Mutating a Helical Minibinder Against a Signal Transduction Protein

The binder covered a largely helical surface of its target, a signal transduction protein. Leucine, valine and other nonpolar side chains made up much of that surface, interspersed with threonines, serines and a few charged groups. The binder itself was a helical minibinder of 84 residues. All structures and effects on binding described here were computed, not measured.

Target sequence: MGVDNTPVEKLMSTDLLTVTPDTDISEAAAILLDEGVGSLIVLDTEENLAGVLTSTDFVAVVSGDHSSYSGTVRDHMTQNVLTVPSTATLHDVAVKMIREDVQHLPVASNKNEIVGMVSATDLTAQLTYMGSSGTD

Starting binder sequence: MSLLDLMMEALVRYYERQIRDYNAVRAAAESNRPGGAAARRLEEAYERKFRRRIRRLRRGRRKTRNPEVRETFRTLANELMPAL

Predicted complex (target, then binder):
């Protein structure tokens, strides 16, 4: 089984939860925490990728790192969002996570539409399969 | 690095970040700052997530024969336990 050639689109989450840059940060936190996801995709009003918001960003909110306990997603989101194409392999994803020190990567189609999200925790199942079958 | 090594490293980095963030949230929840209630909600969410992750890591460890993957899953589950 060629796990290292697996395209990310076979592993990614496709039930994307999105917010806009003008969404209240408290509303975004509720969505992320209540839905049990690790990240939210931020789309502007034209549905272009504007950013990503992760649980780490909410640590800054609750700790007061930015002197704001209220505000919007725009105030807290990561704007220089790295993505992978849907045809990227699991190897490509793991390398990018390590090189760029990111734990979540939106997946883009060949038309630059965001079609999924892959996270480092998605790798647990793949590690189990690789370990049980004796592959590298 | 092999794919296995890369995936294990990515997973380890994920959990190191999660533990660091949890500790910061705990510190915020223990303060009497205006964000304390939100911090307590976030702290509780991390603890629920860590319970689920520990169960998944332990199940994966039972299913895999690769000693490095088994050790990684064991170590990660043990590092999450103090949050509970």
């Amino acid at each position: 089984m060629g796990v290292d050639n697996t395209p990310v689109e076979k592993l990614m989450s496709t039930d994307l939860l999105t917010v806009t840059p003008d969404t209240d940060i408290s509303e975004a936190a509720a969505i992320l925490l209540d839905e049990g996801v690790g990240s939210l995709i931020v789309l502007d009003t034209e549905e272009n990728l504007a950013g990503v918001l992760t649980s780490t960003d909410f640590v800054a909110v609750v700790s007061g790192d930015h002197s704001s306990y209220s505000g919007t997603v725009r105030d807290h989101m990561t704007q220089n969002v790295l993505t992978v194409p849907s045809t990227a392999t699991l190897h490509d994803v793991a390398v990018k996570m390590i090189r760029e020190d990111v734990q979540h990567l939106p997946v883009a189609s060949n038309k630059n539409e965001i079609v999924g999200m892959v996270s480092a925790t998605d790798l647990t199942a793949q590690l189990t399969y690789m370990g049980s079958s004796g592959t590298d | 690095m092999s794919l296995l090594d890369l995936m294990m490293e990515a997973l380890v980095r994920y959990y190191e970040r999660q533990i660091r963030d949890y500790n910061a949230v705990r510190a915020a929840a223990e303060s009497n700052r205006p964000g304390g209630a939100a911090a307590r909600r976030l702290e509780e969410a991390y603890e629920r997530k860590f319970r689920r992750r520990i169960r998944r890591l332990r199940r994966g460890r039972r299913k895999t024969r690769n000693p490095e993957v088994r050790e990684t899953f064991r170590t990660l589950a043990n590092e999450l336990m103090p949050a509970l």

The binder's first helix ran from a nonpolar region around target Leu90, Ile98 and Leu127, past Asp101, to Val59. Its second helix placed Leu42 against target Leu33, Phe58 and Val62, while the following loop and third helix lay near target residues 124 to 131. Each trial mutated the best binder so far, called the parent, and the mutations were kept only if predicted binding improved.

The first trial combined Glu9→Met and Leu42→Val, which seemed unfavorable to predicted binding. In the parent, Glu9 rested on target Ile98, and Leu42 sat among target Leu33, Phe58 and Val62. The variant could not be placed reliably. A shorter valine may have underfilled that nonpolar patch, but the two effects could not be separated.

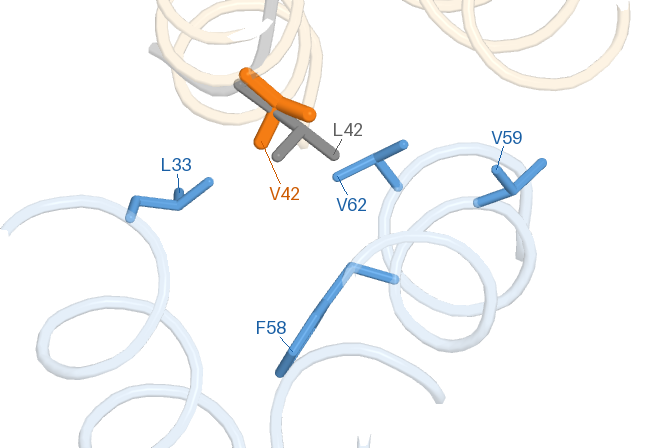
Leu42→Val is shown with the old side chain in gray, the new one in orange, and target Leu33, Phe58, Val59 and Val62 in blue. Each close-up shows one of several predicted models, with close polar atoms joined by dashes; a bond that most other predictions lack is treated as absent in the text.

The second trial tested Tyr14→Leu, and modelled binding held steady. Leucine touched target Gln103, Ala120 and Thr121 just as tyrosine had, suggesting that neither the ring nor its hydroxyl was essential. Contacts gained elsewhere brought no clear advantage, and tyrosine stayed.

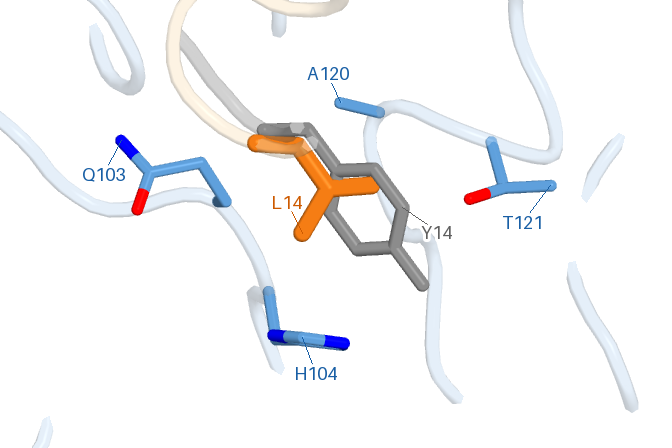
Tyr14→Leu is shown beside target Gln103, His104, Ala120 and Thr121.

With Ala24→Pro and Arg33→Gln in place, predicted binding was weaker than the parent's. Ala24 had grazed target Val59, and Arg33 had hydrogen-bonded to the backbone of target Ser63. No dependable complex emerged. Proline lacks the amide hydrogen that a helix needs and may have distorted the first helix, although losing the loop arginine could also have mattered.

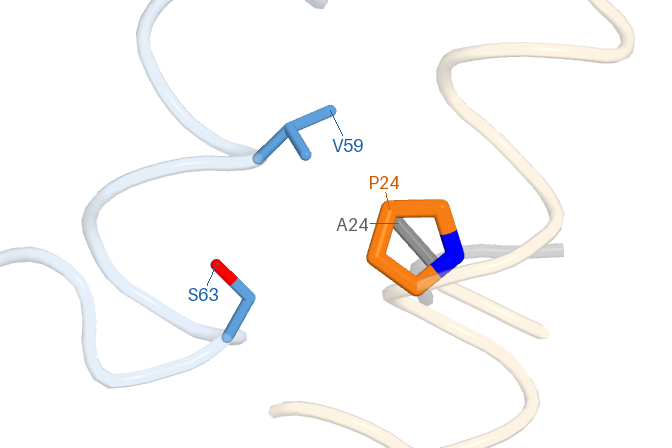
Ala24→Pro is shown near target Val59 and Ser63.

Leu42→Phe, the fourth trial, gave a predicted interface that was likely better than the parent's. Phenylalanine kept the contacts with target Leu33, Phe58 and Val62 and also reached Ala29, so the larger ring probably filled this hydrophobic patch more completely. Elsewhere, binder Ala10 met target Met97, and binder Arg13 formed a salt bridge with target Asp101. This variant became the parent.

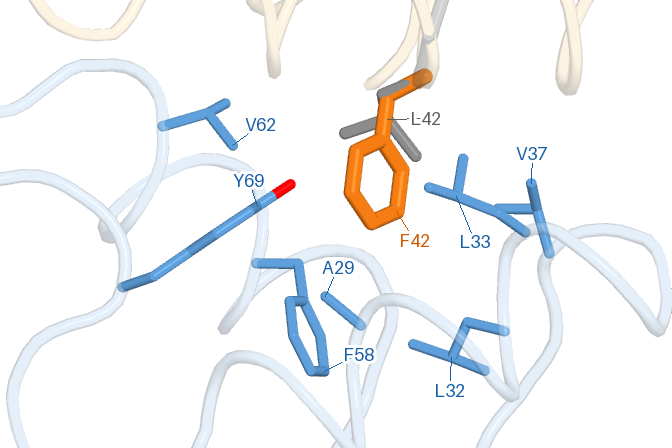
Leu42→Phe is shown among target residues including Ala29, Leu33, Phe58 and Val62.

The variant carrying Ala45→Ser and Arg65→Asp looked neither better nor worse in the model and was set aside. Position 45, in the second helix, only brushed target Leu33 with either residue. Loop position 65 kept its hydrogen bond to target Gly131. That bond joined two backbones, which may explain why reversing the side chain's charge mattered little.

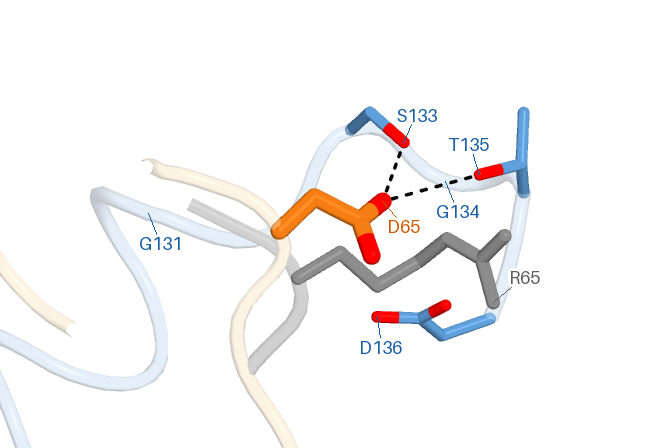
Arg65→Asp is shown near target Gly131, Ser133 and Asp136.

In the sixth trial, Leu6→Glu appeared highly unfavorable to predicted binding. Leu6, in the first helix, had lain lightly against target His91, Ala94, Val95 and Ile98, and the variant found no convincing placement. A carboxylate is costly to remove from water, and these mostly nonpolar neighbors probably offered little compensation.

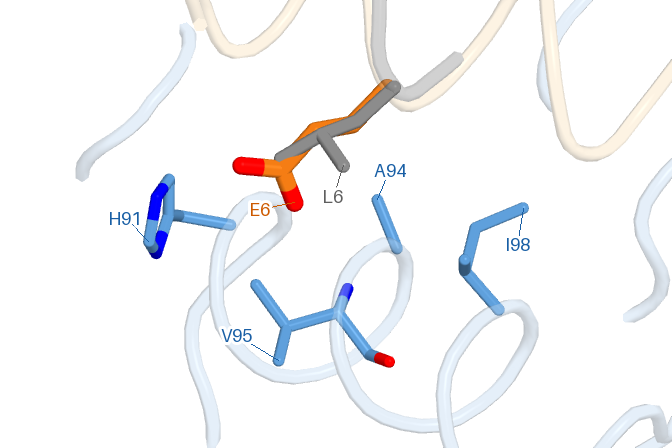
Leu6→Glu is laid onto the parent's pose beside target His91, Ala94, Val95 and Ile98.

Thr64→Val came next, and modelled binding dropped sharply. This loop threonine had touched target Gly131, whereas the variant's position on the target was uncertain. Valine is nearly the same size but has a methyl in place of the hydroxyl, so the loop may have depended on that polar group for its shape.

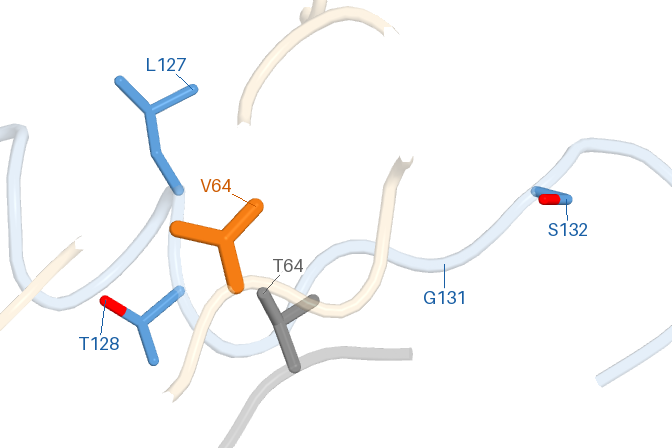
Thr64→Val is shown with target Leu127, Thr128, Gly131 and Ser132.

With Arg13→Pro, binding was predicted to be far weaker than the parent's. Arginine had lain against target Ile98, hydrogen-bonded to its backbone and paired with target Asp101. No trustworthy complex was obtained. Proline could supply neither polar interaction and probably disturbed the first helix as well.

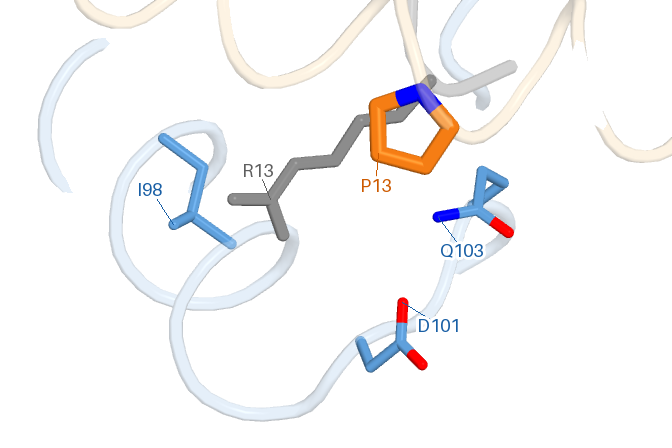
Arg13→Pro is shown beside target Ile98, Asp101 and Gln103.

The ninth trial paired Met7→Leu with Arg56→Glu, and the computed interface was likely worse than the parent's. Met7, in the first helix, had reached target Leu90, Leu123, Gln126, Leu127 and Met130, of which leucine retained only Leu123 and Leu127. Arg56, in the second helix, had skimmed target Thr121 and Thr124. Glutamate made no lasting contact there, and nearby binder Arg53 lost its hydrogen bond to target Thr121. Either mutation could have been responsible.

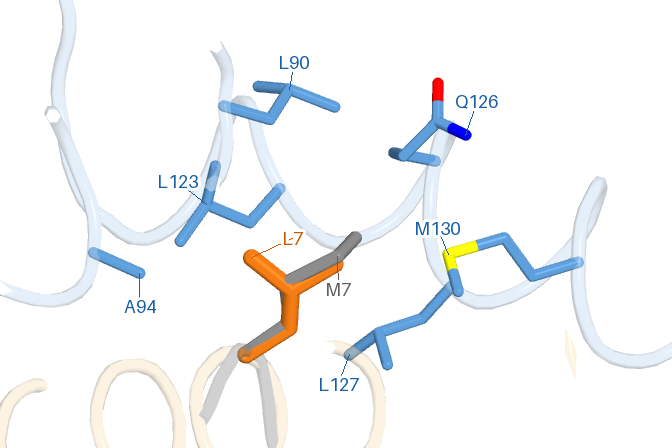
Met7→Leu is shown among target Leu90, Leu123, Gln126, Leu127 and Met130.

The variant with Ala10→Ile and Ala24→Thr looked like a better binder in the model. Both sites lay in the first helix. Ala10 had touched only target Met97, whereas isoleucine also reached Ala94, Ile98, Ala120 and Thr124. Thr24 settled against target Val59, which alanine had scarcely met. Filling nonpolar space at position 10 was a plausible explanation, though neither mutation was tested alone. Both were carried forward, despite the loss of some hydrogen bonds elsewhere.

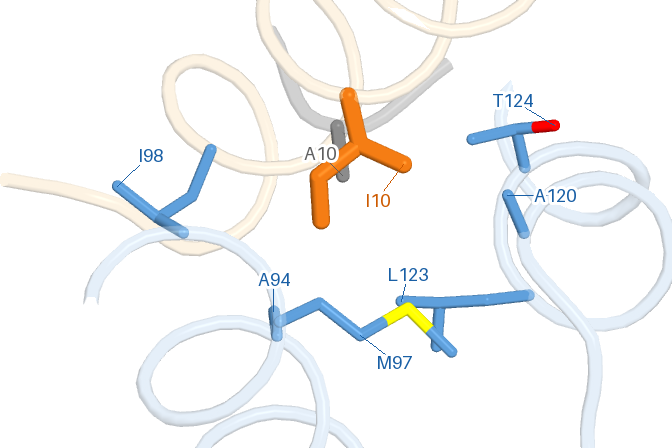
Ala10→Ile is shown among target Ala94, Met97, Ile98, Ala120 and Thr124.

In the eleventh trial, Arg13→Asp with Lys63→Gln seemed strongly unfavorable to predicted binding. Arg13 had engaged target Ile98, Asp101 and Gln103, while Lys63, at the end of the second helix, had leaned on target Thr128. The variant could not be positioned with confidence. Aspartate would have replaced the salt bridge with repulsion between like charges, but the share due to Gln63 remained unknown.

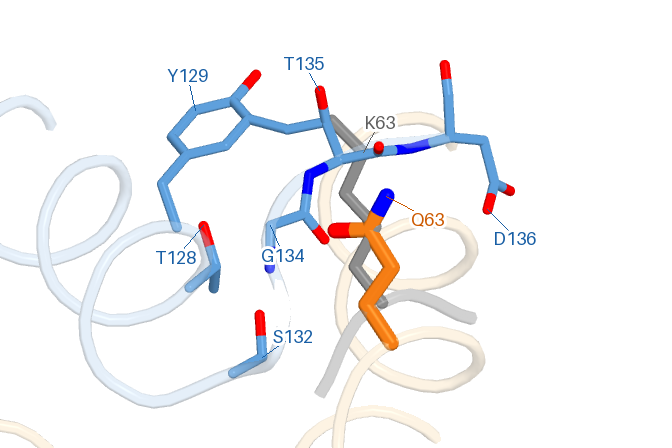
Lys63→Gln is shown near target Thr128, Tyr129 and Ser132.

Met7→Leu was then tried with Phe73→Tyr, and modelled binding rose. Leu7 again made a narrower contact than methionine, touching target Leu123 and Leu127. In the third helix, Phe73 had rested on target Leu127, whereas tyrosine hydrogen-bonded to both the backbone and side chain of target Thr128. The added hydroxyl may have supplied the gain, but the parent had also changed since the ninth trial, so the comparison isolated neither mutation. Both entered the parent.

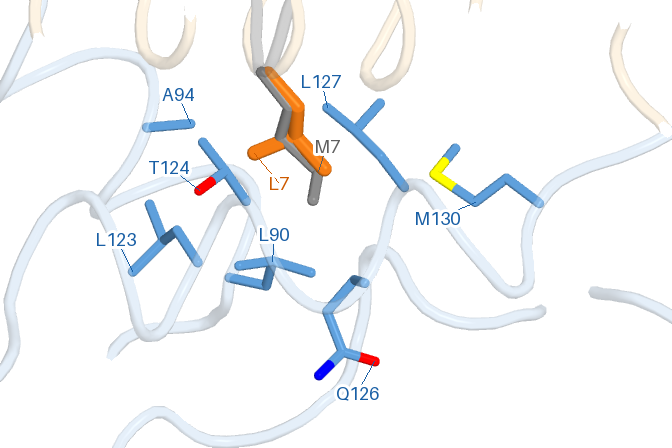
Met7→Leu is shown with target Leu123, Thr124, Gln126, Leu127 and Met130.

With Glu9→Lys and Tyr46→Phe in place, predicted binding was about the same as the parent's. Position 9 touched target Ile98 with either charge, presumably through the hydrocarbon part of its side chain. Position 46, in the second helix, met target Val59 with or without its hydroxyl. Neither change was kept.

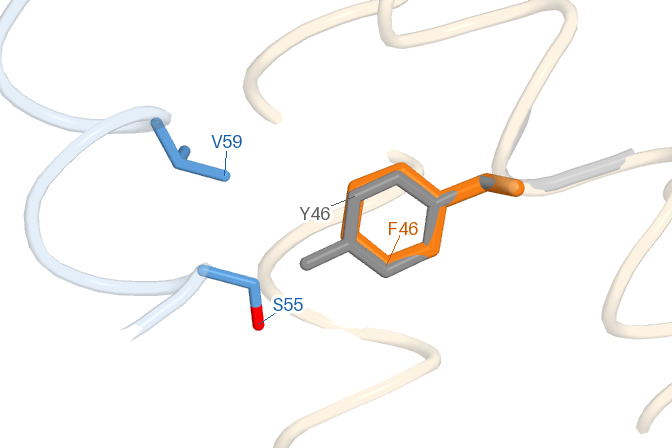
Tyr46→Phe is shown beside target Ser55 and Val59.

For Leu6→Ile with Phe42→Tyr, the predicted interface was likely worse than the parent's. Leu6 had contacted target His91, Ala94 and Ile98, but isoleucine, which branches closer to the backbone, reached only Ala94. Tyr42 kept phenylalanine's neighbors while bringing a hydroxyl to a nonpolar patch, and binder Arg41 lost a salt bridge to target Asp34. Poorer packing, added polarity or both could have contributed.

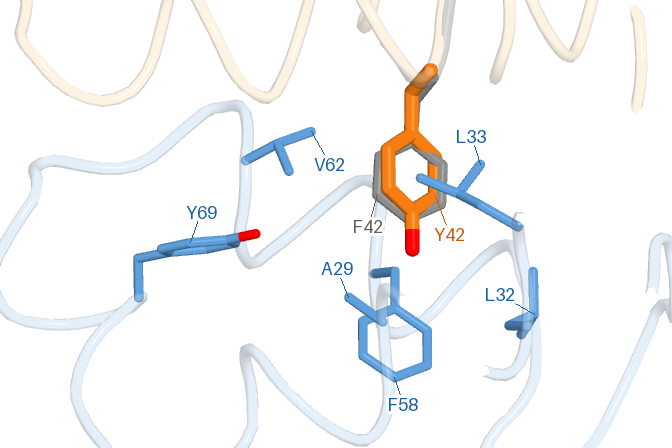
Phe42→Tyr is shown among target Ala29, Leu33, Phe58 and Val62.

The fifteenth trial's variant, Leu6→Phe with Leu7→His, looked like a much worse binder in the model. Phe6 exchanged target Ala94 for Val95, and His7 added target Met130 to leucine's contacts. Meanwhile, binder Leu3 lost its hold on target Val3 and Leu90. The rings may have crowded the start of the helix, and polar histidine may have been ill suited to target Leu123 and Leu127.

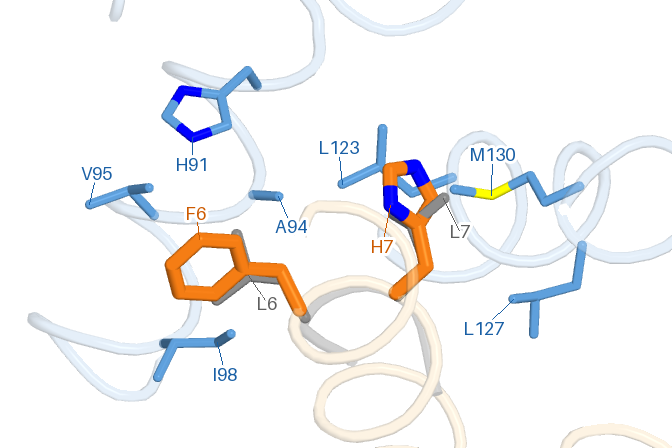
Leu6→Phe and Leu7→His are shown with target His91, Val95, Ile98, Leu123, Leu127 and Met130.

Leu6→Glu, repeated in the current parent, again appeared highly unfavorable to predicted binding. Glutamate kept target Ile98 but lost His91 and Ala94. The binder shifted, bringing its Leu3 and Leu7 onto target Ala94 and drawing Leu3 away from target Val3, Asp4 and Leu90. The same result in two parents supported the inference that this site tolerated a negative charge poorly.

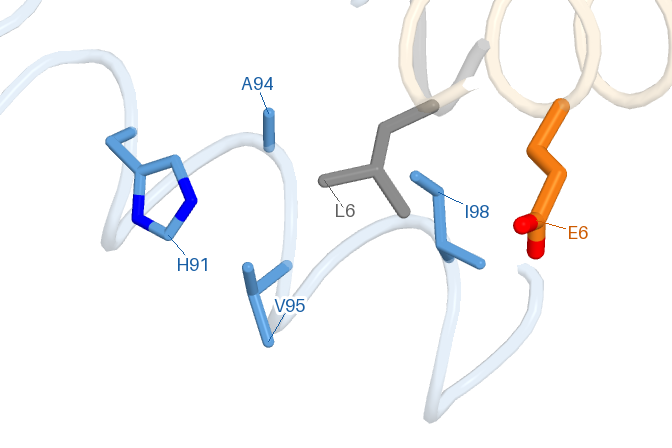
Leu6→Glu is shown beside target His91, Ala94, Val95 and Ile98.

The seventeenth trial combined Thr64→Val and Val69→Thr, and modelled binding fell steeply. Val64 still touched target Thr128 but lacked threonine's hydrogen bond to its backbone. Thr69, in the third helix, stayed against target Leu127 despite its greater polarity. Because Thr64→Val had been very damaging alone, it could have accounted for the loss, leaving the effect of Thr69 unresolved.

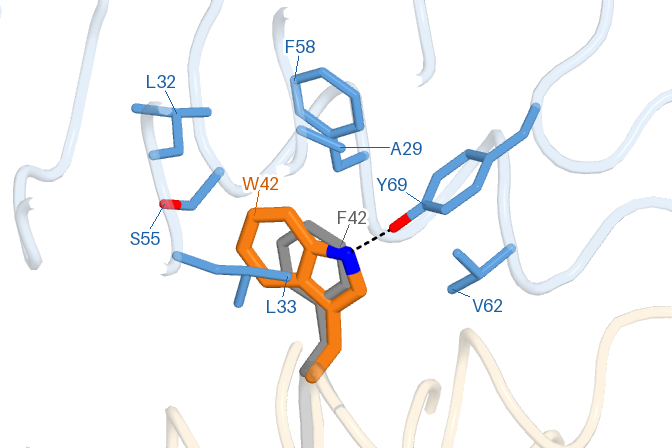
Thr64→Val and Val69→Thr are shown near target Leu127, Thr128 and Met130.

With Leu11→Tyr and Phe42→Trp, predicted binding was weaker than the parent's. Position 11, in the first helix, kept target Thr124 and Leu127. Trp42 gained target Leu32 and Ser55 and a hydrogen bond to target Tyr69, but gave up Val62. The added contacts did not explain the decline, although either larger side chain might have fitted awkwardly.

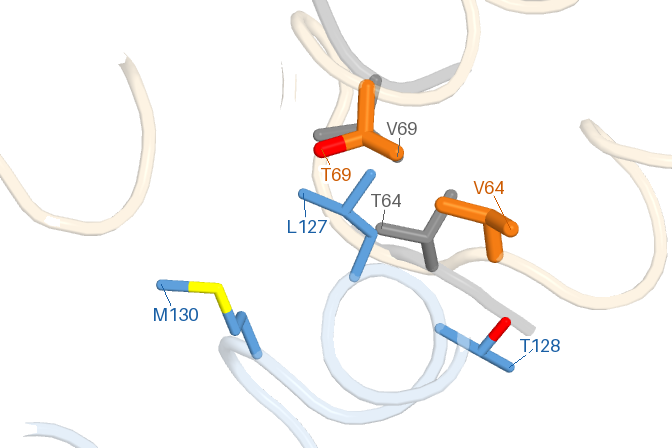
Phe42→Trp is shown among target Leu32, Leu33, Ser55, Phe58, Val62 and Tyr69.

Leu4→Met with Ala39→Met gave a computed interface that was likely far worse than the parent's. Position 4, in the first helix, still touched target Met130, and position 39, in the second, still touched target Val62. Elsewhere, binder Arg17 lost target Asp101 and Gln103, and binder Ala28 lost target Ser63. The local contacts offered no explanation, but a longer side chain may have altered how the binder sat.

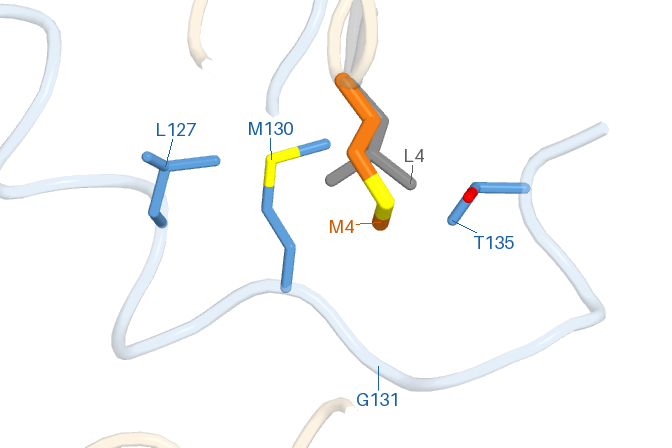
Leu4→Met is shown near target Leu127, Met130, Gly131 and Thr135.

The best design was therefore the one from the twelfth trial, carrying Met7→Leu, Ala10→Ile, Ala24→Thr, Leu42→Phe and Phe73→Tyr. Its predicted binding was far better than that of the starting design, and its interface was modelled with confidence.

Final binder sequence: MSLLDLLMEILVRYYERQIRDYNTVRAAAESNRPGGAAARRFEEAYERKFRRRIRRLRRGRRKTRNPEVRETYRTLANELMPAL

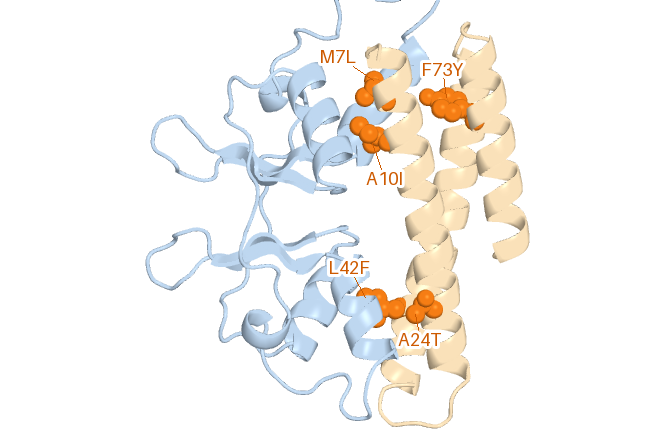
The final complex is shown with the target in pale blue, the binder in pale orange, and the side chains that differ from the start as orange spheres.

Overall, the predictions favored an aliphatic face on the binder's first helix, with Leu3, Leu6, Leu7, Ile10 and Leu11 covering the target helices that bear Ala94, Ile98, Leu123 and Leu127. At the patch formed by target Ala29, Leu33, Phe58 and Val62, they favored binder Phe42, the only improvement isolated by a single mutation. The preferred design also matched polar groups to specific partners: binder Arg13 and Arg17 faced target Asp101, and binder Thr64 and Tyr73 hydrogen-bonded to target Thr128. Binder positions 9, 14, 45, 46 and 65 each accepted a substitution with little predicted effect.

The predictions argued most directly against glutamate at binder position 6, proline at 13 and loss of the hydroxyl at 64. With less certainty, because the mutations came in pairs, they also disfavored isoleucine or phenylalanine at 6, histidine at 7, aspartate at 13, proline at 24, methionines at 4 and 39, and valine, tyrosine or tryptophan at 42.